Minibinder variants against a putative gamma-glutamylcyclotransferase

An arginine stands out among the leucines and prolines on one face of the target, a putative gamma-glutamylcyclotransferase from Thiotrichaceae. Together with a nearby glutamate, it puts charge into a site built mainly from strands and bordered by loops. The binder is a helical miniprotein of 91 residues. All structures and binding effects described here are computed predictions, and none has been measured.

Target sequence: MLPFKAMANIFTYGSLMFDRVWTQVVKGCYASQSATLHGHQRLAMRGEDYPAAIPASQHFSITGVLYLSVSSVDIKRLDDFEGEYYLRLPTPVTTANGHTRLAETYILKPSYRHIAEPFAWDEEHFRTYGIERFLTRYQGFHEV

Starting binder sequence: MKKSKVEKGMDIRMAGLRILIAKSEKQGKDPDRTFELKAYLSDLQNLKPEPITPPQLIYLASRVADNEKDPKLKKIAQKYRKKIKAELAKN

Predicted complex (target, then binder):
């Protein structure tokens, strides 16, 4: 077993922003705070309830949740949960007090760009309706 | 001696990444990996004026080397990590 020294701050902007989803994936408890990822756009994904982030002009930003000092073991769980569509990339974020924090974010792979819709992800719709479908889909998959 | 050890180290890290990016682009086999390497270069550039710490740099170098799937590029990426570790050992 090789020790990992690399903990990382993880910025979330989609399903993982919601505690009901986050706690399904990770086992540790982490402090969190609101943060903003600049120069990125959050788009709907064809056939999915969750979004994708892609690089965009600096006029675009994504507000989400920054989880602090996530363990390497839980990062592996996050990597497995996120699957093949995303890369975990270094992405500085801005916290509410204006400070820049180093973070990592799951960004859509260019090879999957075609799945992103030309319109923004509807966070409120996910919060109200999509999250229940999302969680039910995972429960149905694992109950068989 | 105009440049500090830190400035020389940063120049080497960026130059090595630019070489790896160029070779990855030329191969054209893995555009997702090329994109990832470009993000690492951007991260180094965006840390100004705050210098990258040794643990952060080792973490980045390990992701450059360990995550590379192409055998030719992996050898180059391992050289990159070895050079970074050697530079840090001098300090």
């Amino acid at each position: 077993m090789l020790p990992f020294k690399a903990m990382a701050n993880i910025f979330t902007y989609g399903s993982l922003m919601f505690d009901r989803v986050w706690t399904q994936v990770v086992k540790g408890c982490y402090a969190s705070q609101s943060a903003t990822l600049h120069g990125h756009q959050r788009l709907a994904m064809r056939g999915e309830d969750y979004p994708a982030a892609i690089p965009a002009s600096q006029h675009f930003s994504i507000t989400g949740v920054l989880y602090l000092s996530v363990s390497s073991v839980d990062i592996k769980r996050l990597d497995d949960f996120e699957g093949e569509y995303y890369l975990r990339l270094p992405t500085p974020v801005t916290t509410a007090n204006g400070h820049t924090r180093l973070a990592e974010t799951y960004i859509l792979k260019p090879s999957y760009r075609h799945i992103a819709e030309p319109f923004a992800w509807d966070e409120e719709h996910f919060r109200t309706y999509g999250i229940e479908r999302f969680l039910t889909r995972y429960q149905g998959f694992h109950e068989v | 001696m105009k440049k500090s050890k830190v400035e020389k180290g940063m120049d080497i890290r960026m130059a090595g990444l630019r070489i790896l990016i160029a070779k990855s682009e030329k191969q054209g086999k893995d555009p997702d990996r090329t994109f990832e390497l470009k993000a690492y270069l951007s991260d180094l550039q965006n840390l100004k004026p705050e210098p990258i710490t040794p643990p952060q740099l080792i973490y980045l170098a390990s992701r450059v080397a360990d995550n590379e799937k192409d055998p030719k590029l992996k050898k180059i990426a391992q050289k990159y990590r070895k050079k970074i570790k050697a530079e840090l050992a001098k300090n």

In the starting model, binder helix 2 lies across target L87, L89 and P90 and reaches the target loop from K109 to S111. Helix 3 faces the target's arginine, R88, and its glutamate, E104. Each design is made from the reference, meaning the best design so far, and compared with it. All replacements are in the binder.

Design 1. P31F replaces a helix 2 proline that only grazes target P110. The replacement is predicted to impair binding severely, and the starting design remains the reference. The variant cannot be placed reliably on the target, so its contacts are unknown. A bulky ring may not fit here, or the proline's constrained backbone may help position the neighboring binder residue, D32.

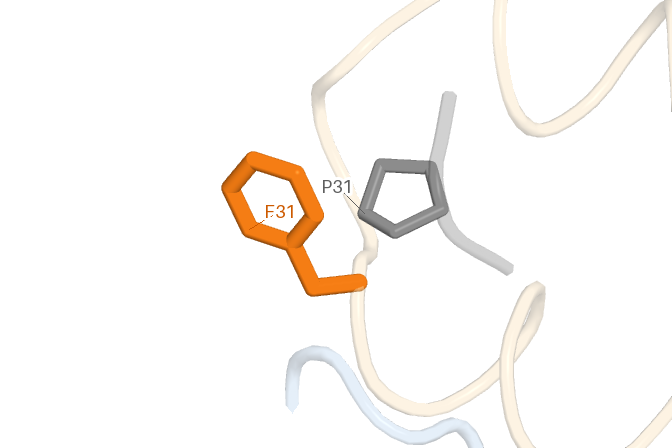
P31F laid onto the earlier pose, with the old side chain gray and the new one orange; target residues, blue in close-ups, are too distant to appear here. Each close-up shows one of several predicted models, with close polar atoms joined by dashes; only those that persist from model to model count as bonds in the text.

Design 2. D32A removes a helix 2 carboxylate that rests against target K109, P110 and S111 and hydrogen-bonds to both the backbone and side chain of S111. Predicted affinity is much lower, so D32 stays. No trustworthy bound arrangement emerges for this variant. A methyl group cannot make the aspartate's hydrogen bonds, which suggests that they anchor this end of the helix to the target loop.

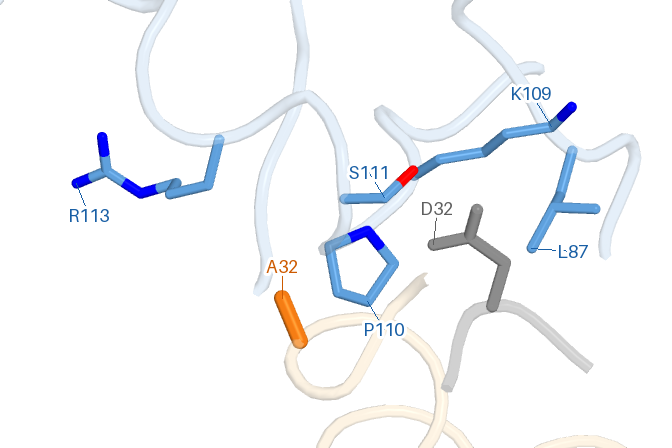
D32A laid onto the earlier pose, beside target L87, K109, P110, S111 and R113.

Design 3. D43A removes another helix 2 carboxylate, this one lying against target P90. The change is predicted to improve binding greatly, and the design becomes the reference. Alanine keeps the contact with P90. The likely benefit is that a charged group no longer has to shed water beside a nonpolar ring that offers it no hydrogen bond. Alanine's stronger preference for helices may also contribute.

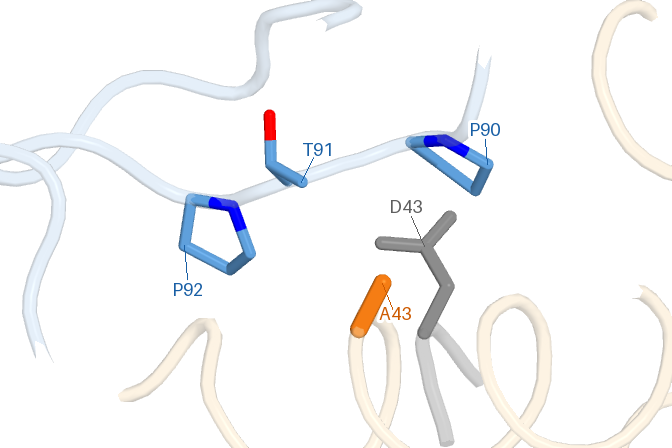
D43A with target P90, T91 and P92.

Design 4. F35V shrinks a helix 2 side chain that nestles among target P55, L87, L89, I107 and P110. Predicted affinity is far lower, and the replacement is dropped. Valine reaches only P110. It is probably too short to cover the hydrophobic patch that the phenylalanine ring buries, and its branching next to the backbone is also less suited to a helix.

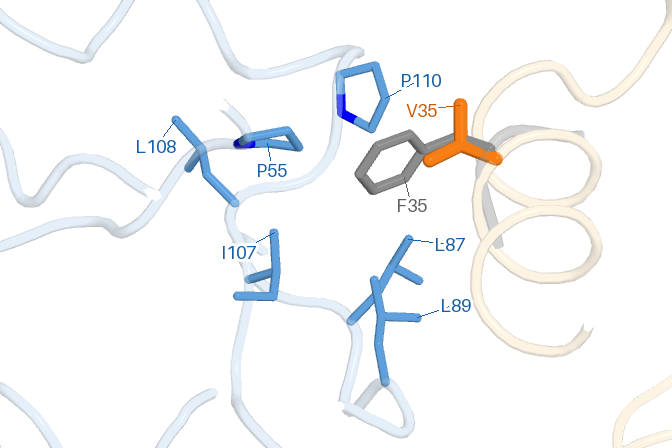
F35V among target P55, L87, L89, I107, L108 and P110.

Design 5. R13F exchanges a helix 1 arginine, which has no lasting contact with the target, for an aromatic residue. This is predicted to improve binding, and the new reference carries R13F+D43A. The phenylalanine does not engage the target either, so the contacts do not explain the gain. Better packing within the binder is one possibility.

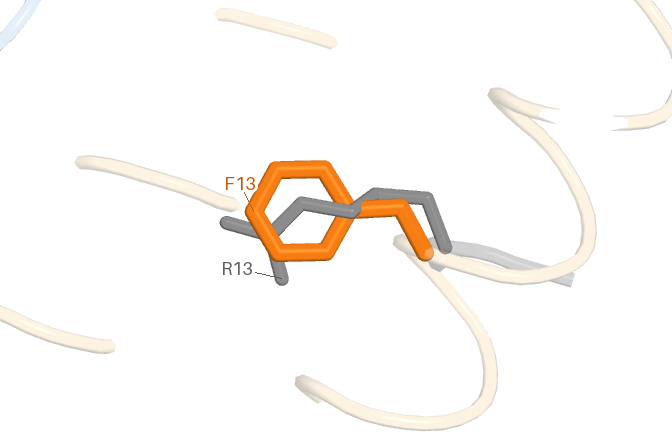
R13F on helix 1, with no target residue near enough to be drawn.

Design 6. Y59F+S62T alters helix 3. The tyrosine touches target A6, A8 and E104 and hydrogen-bonds to R88 and E104, while the serine has no regular target partner. Predicted affinity is lower, and neither replacement is kept. F59 lies against target F4 and A6 without the hydrogen bonds, and T62 stays out of contact. Binder R63 also loses its hydrogen bond to the backbone of target R88. The missing polar links are a plausible cause, although the two replacements are not tested separately.

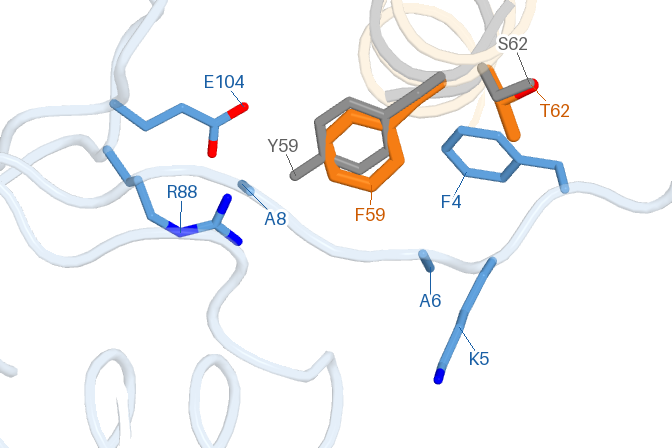
Y59F+S62T with target F4, K5, A6, A8, R88 and E104.

Design 7. F35D puts a carboxylate in place of the ring that contacts target P55, L87, L89, I107 and P110. The replacement is predicted to impair binding, so F35 is retained. Aspartate touches only P110, and binder D32 picks up a contact with that same proline. Valine and aspartate differ sharply in polarity yet give up the same contacts, which points to lost hydrophobic coverage as their shared problem.

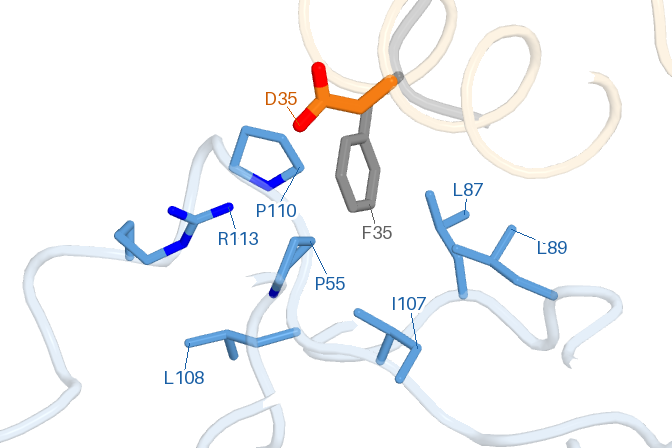
F35D with target P55, L87, L89, I107, L108, P110 and R113.

Design 8. Y59H substitutes a smaller polar ring for the tyrosine that meets target A6, A8 and E104 and hydrogen-bonds to R88 and E104. Predicted affinity is about the same, and the reference keeps tyrosine. Histidine preserves the A6 contact and the hydrogen bond to E104, while binder Q56 gains a contact with target L102. Set beside design 6, this suggests that a polar link to E104 matters more than this position's bond to R88.

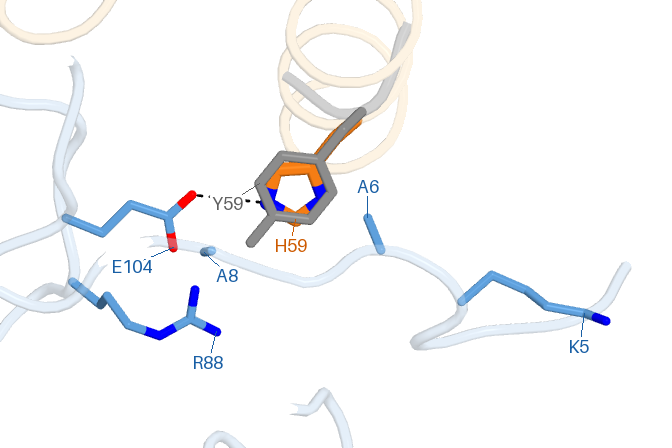
Y59H with target K5, A6, A8, R88 and E104.

Design 9. P51E+A65V changes a proline in the loop between helices 2 and 3 and an alanine in helix 3, neither in sustained contact with the target. Predicted affinity is higher, and both replacements join R13F+D43A in the reference. E51 now touches target T100, whereas V65 has no target partner. Binder Q56 and L60 also come into contact with target L102. Removing the proline may let the loop and the adjoining helix settle closer to the target, but the gain cannot be assigned to either replacement alone.

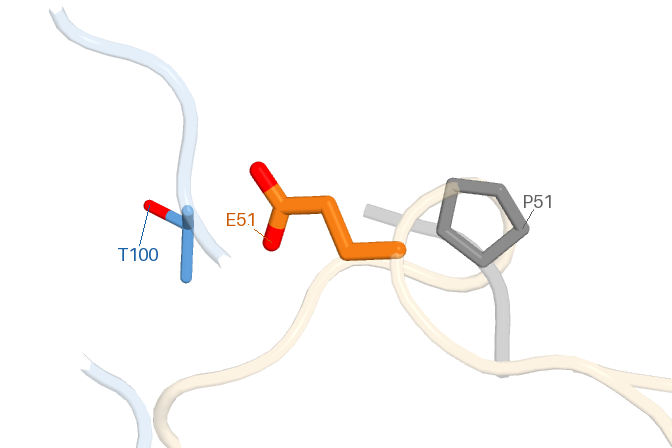
P51E beside target T100.

Design 10. S24T adds a methyl group to a helix 1 serine that has no persistent target contact. Predicted binding is essentially unchanged, and the replacement is not carried forward. Threonine likewise stays off the interface, where the small increase in bulk is presumably easy to accommodate.

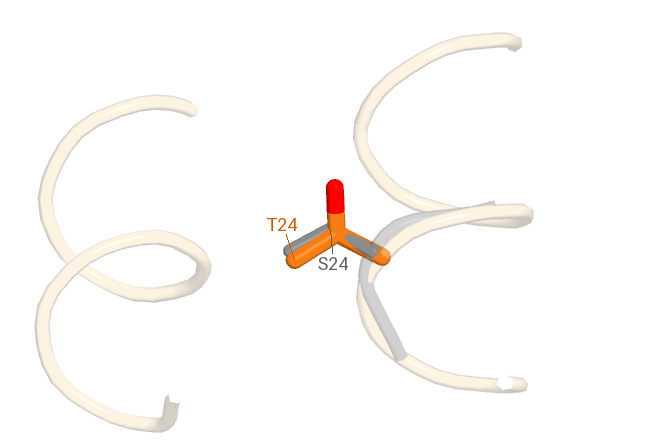
S24T on helix 1, with no target residue in drawing range.

Design 11. T53S takes a methyl group from a loop threonine that does not regularly meet the target. The reference stands, as predicted affinity is similar. Serine gains no target contact. It keeps a hydroxyl, so any local hydrogen bonding within the binder could be preserved.

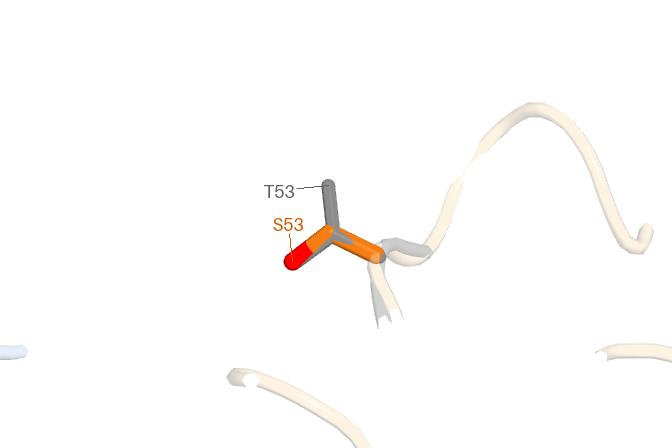
T53S in the binder loop, with no target residue close enough to show.

Design 12. K23R swaps one basic residue for another at a helix 1 position without a stable target partner. No appreciable change in binding is predicted, and lysine stays. Arginine also remains out of contact. With the charge conserved, the target probably sees much the same binder.

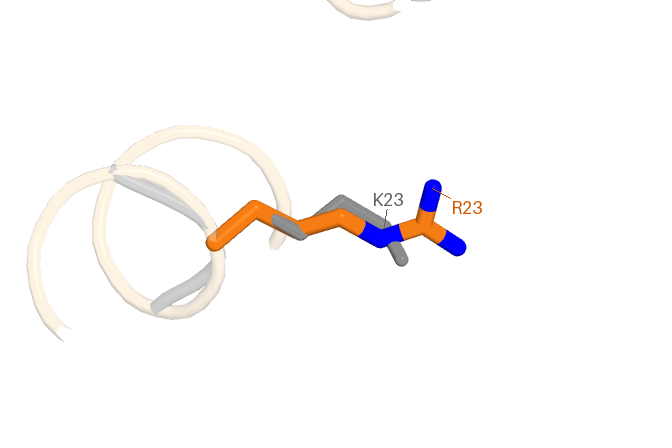
K23R on helix 1, too far from the target for any of its residues to be drawn.

Design 13. R63K replaces a helix 3 arginine that forms a salt bridge with target E104 and a hydrogen bond to the backbone of target R88, close to that residue's own positive charge. Predicted affinity holds about level, leaving R63 in the reference. Lysine reproduces both interactions and has the same like-charged neighbor. A long, positive hydrogen-bond donor appears sufficient here, with no particular need for a guanidinium group.

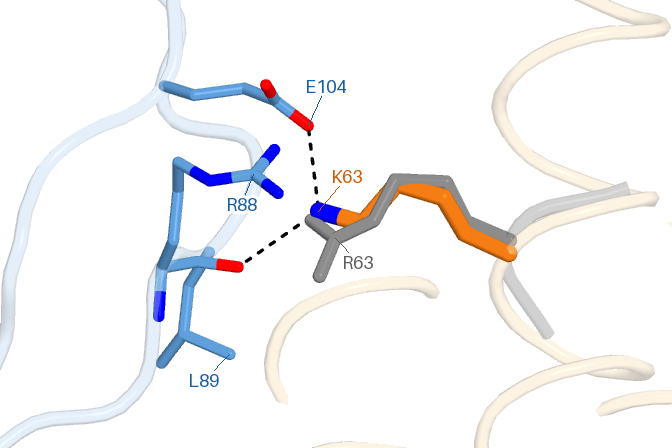
R63K with target R88, L89 and E104.

Design 14. L60R introduces a charge in helix 3 where leucine lies against target P90 and L102. The design is predicted to bind about as well as the reference and is not adopted. Arginine keeps the L102 contact, gives up P90 and reaches target E104 to form a salt bridge. Meanwhile, binder Y59 loses its contact and hydrogen bond with E104, and binder Q56 parts from L102. The new salt bridge seems to displace existing interactions, leaving no net benefit.

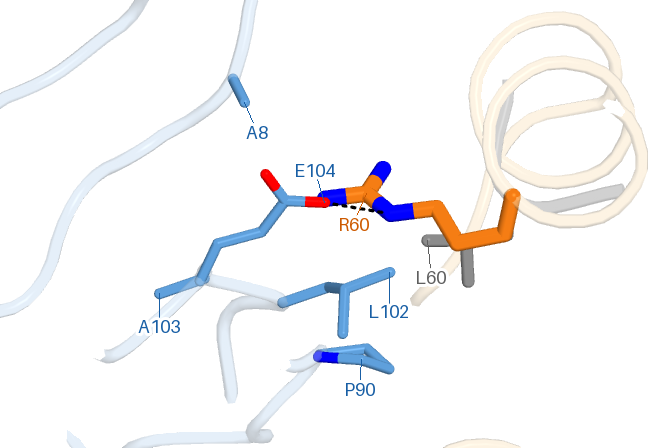
L60R with target A8, P90, L102, A103 and E104.

Design 15. Y40F removes the hydroxyl from a helix 2 tyrosine that leans on target P90. Predicted affinity hardly moves, and the reference is unchanged. Phenylalanine maintains the P90 contact, and binder R63 fits more closely against target R88. Aromatic rings pair well with proline, so the ring probably supplies what this position contributes.

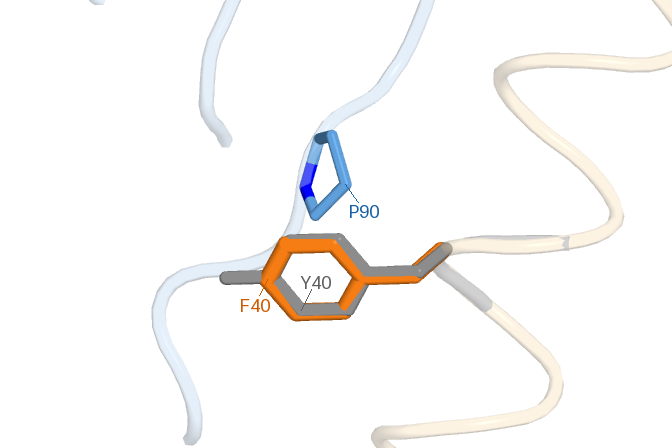
Y40F beside target P90.

Design 16. L47I+Q56S changes a loop leucine touching target P92 and L102 and a helix 3 glutamine also touching L102. Together they leave predicted binding about the same, and neither is retained. Isoleucine keeps the leucine's partners, but serine no longer reaches the target. Contacts between binder A43 and target P92, and between binder L60 and target L102, also disappear. This edge of the interface seems to tolerate some loosening, although opposing effects of the two replacements cannot be excluded.

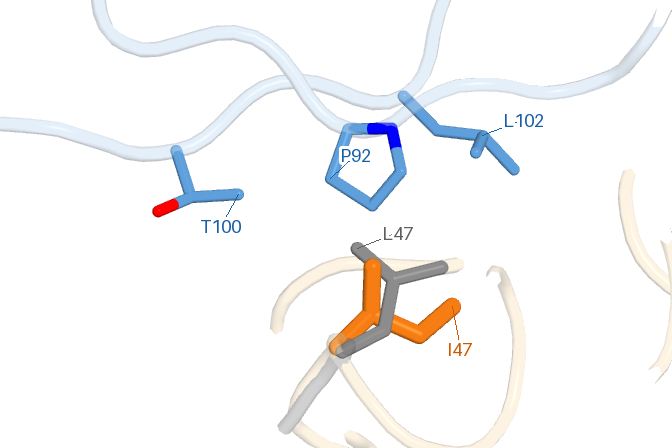
L47I with target P92, T100 and L102.

Design 17. V6I+D70N enlarges a helix 1 valine and neutralizes a loop aspartate, both lacking consistent target contacts. Predicted affinity is comparable to that of the reference, which stays in place. Neither new side chain engages the target, in keeping with modest changes outside the interface.

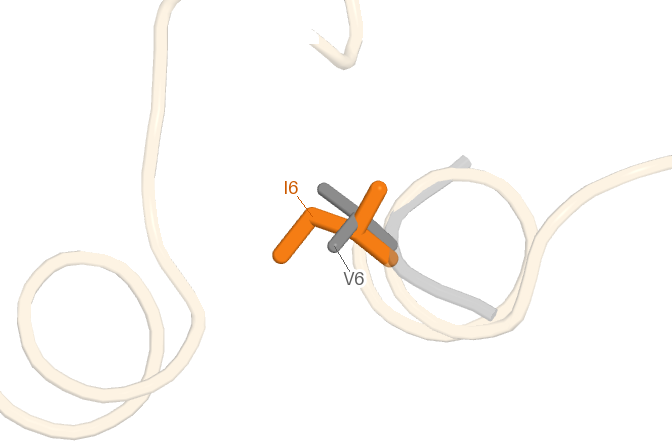
V6I on helix 1, with no target residue near enough to appear.

The best design overall is design 9, which carries R13F+D43A+P51E+A65V. Its predicted affinity is much higher than that of the starting binder, and its interface is modelled with confidence.

Final binder sequence: MKKSKVEKGMDIFMAGLRILIAKSEKQGKDPDRTFELKAYLSALQNLKPEEITPPQLIYLASRVVDNEKDPKLKKIAQKYRKKIKAELAKN

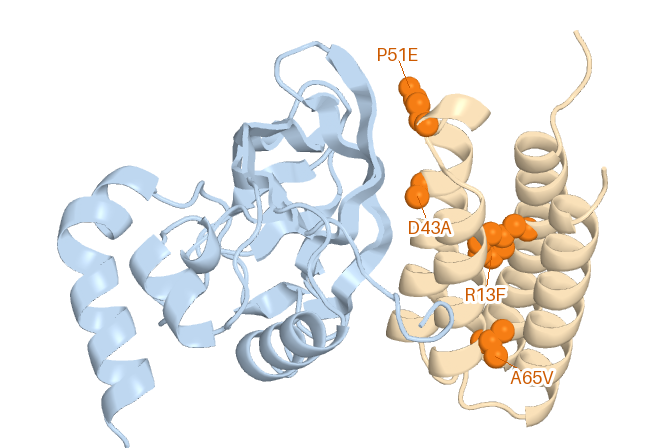
The whole final complex, with the target pale blue, the binder pale orange and the side chains that differ from the start as orange spheres.

Against this target, the predictions favor a helix 2 that presents a large hydrophobic ring, F35, to the patch formed by target P55, L87, L89, I107 and P110. Beside it, they favor keeping binder P31 and D32, whose carboxylate hydrogen-bonds to target S111. Over target P90, alanine is strongly preferred to aspartate at binder position 43, and either tyrosine or phenylalanine serves at position 40.

On helix 3, the models favor polar partners for target R88 and E104: tyrosine or histidine at position 59, and arginine or lysine at 63. Binder L47 and L60 cover the surface around target L102 with some latitude. F13 and the pair E51 and V65 are also favored, although of these only E51 touches the target. The changes to avoid for predicted binding are a short side chain at 35, alanine at 32, phenylalanine at 31, a return to aspartate at 43, and Y59F+S62T.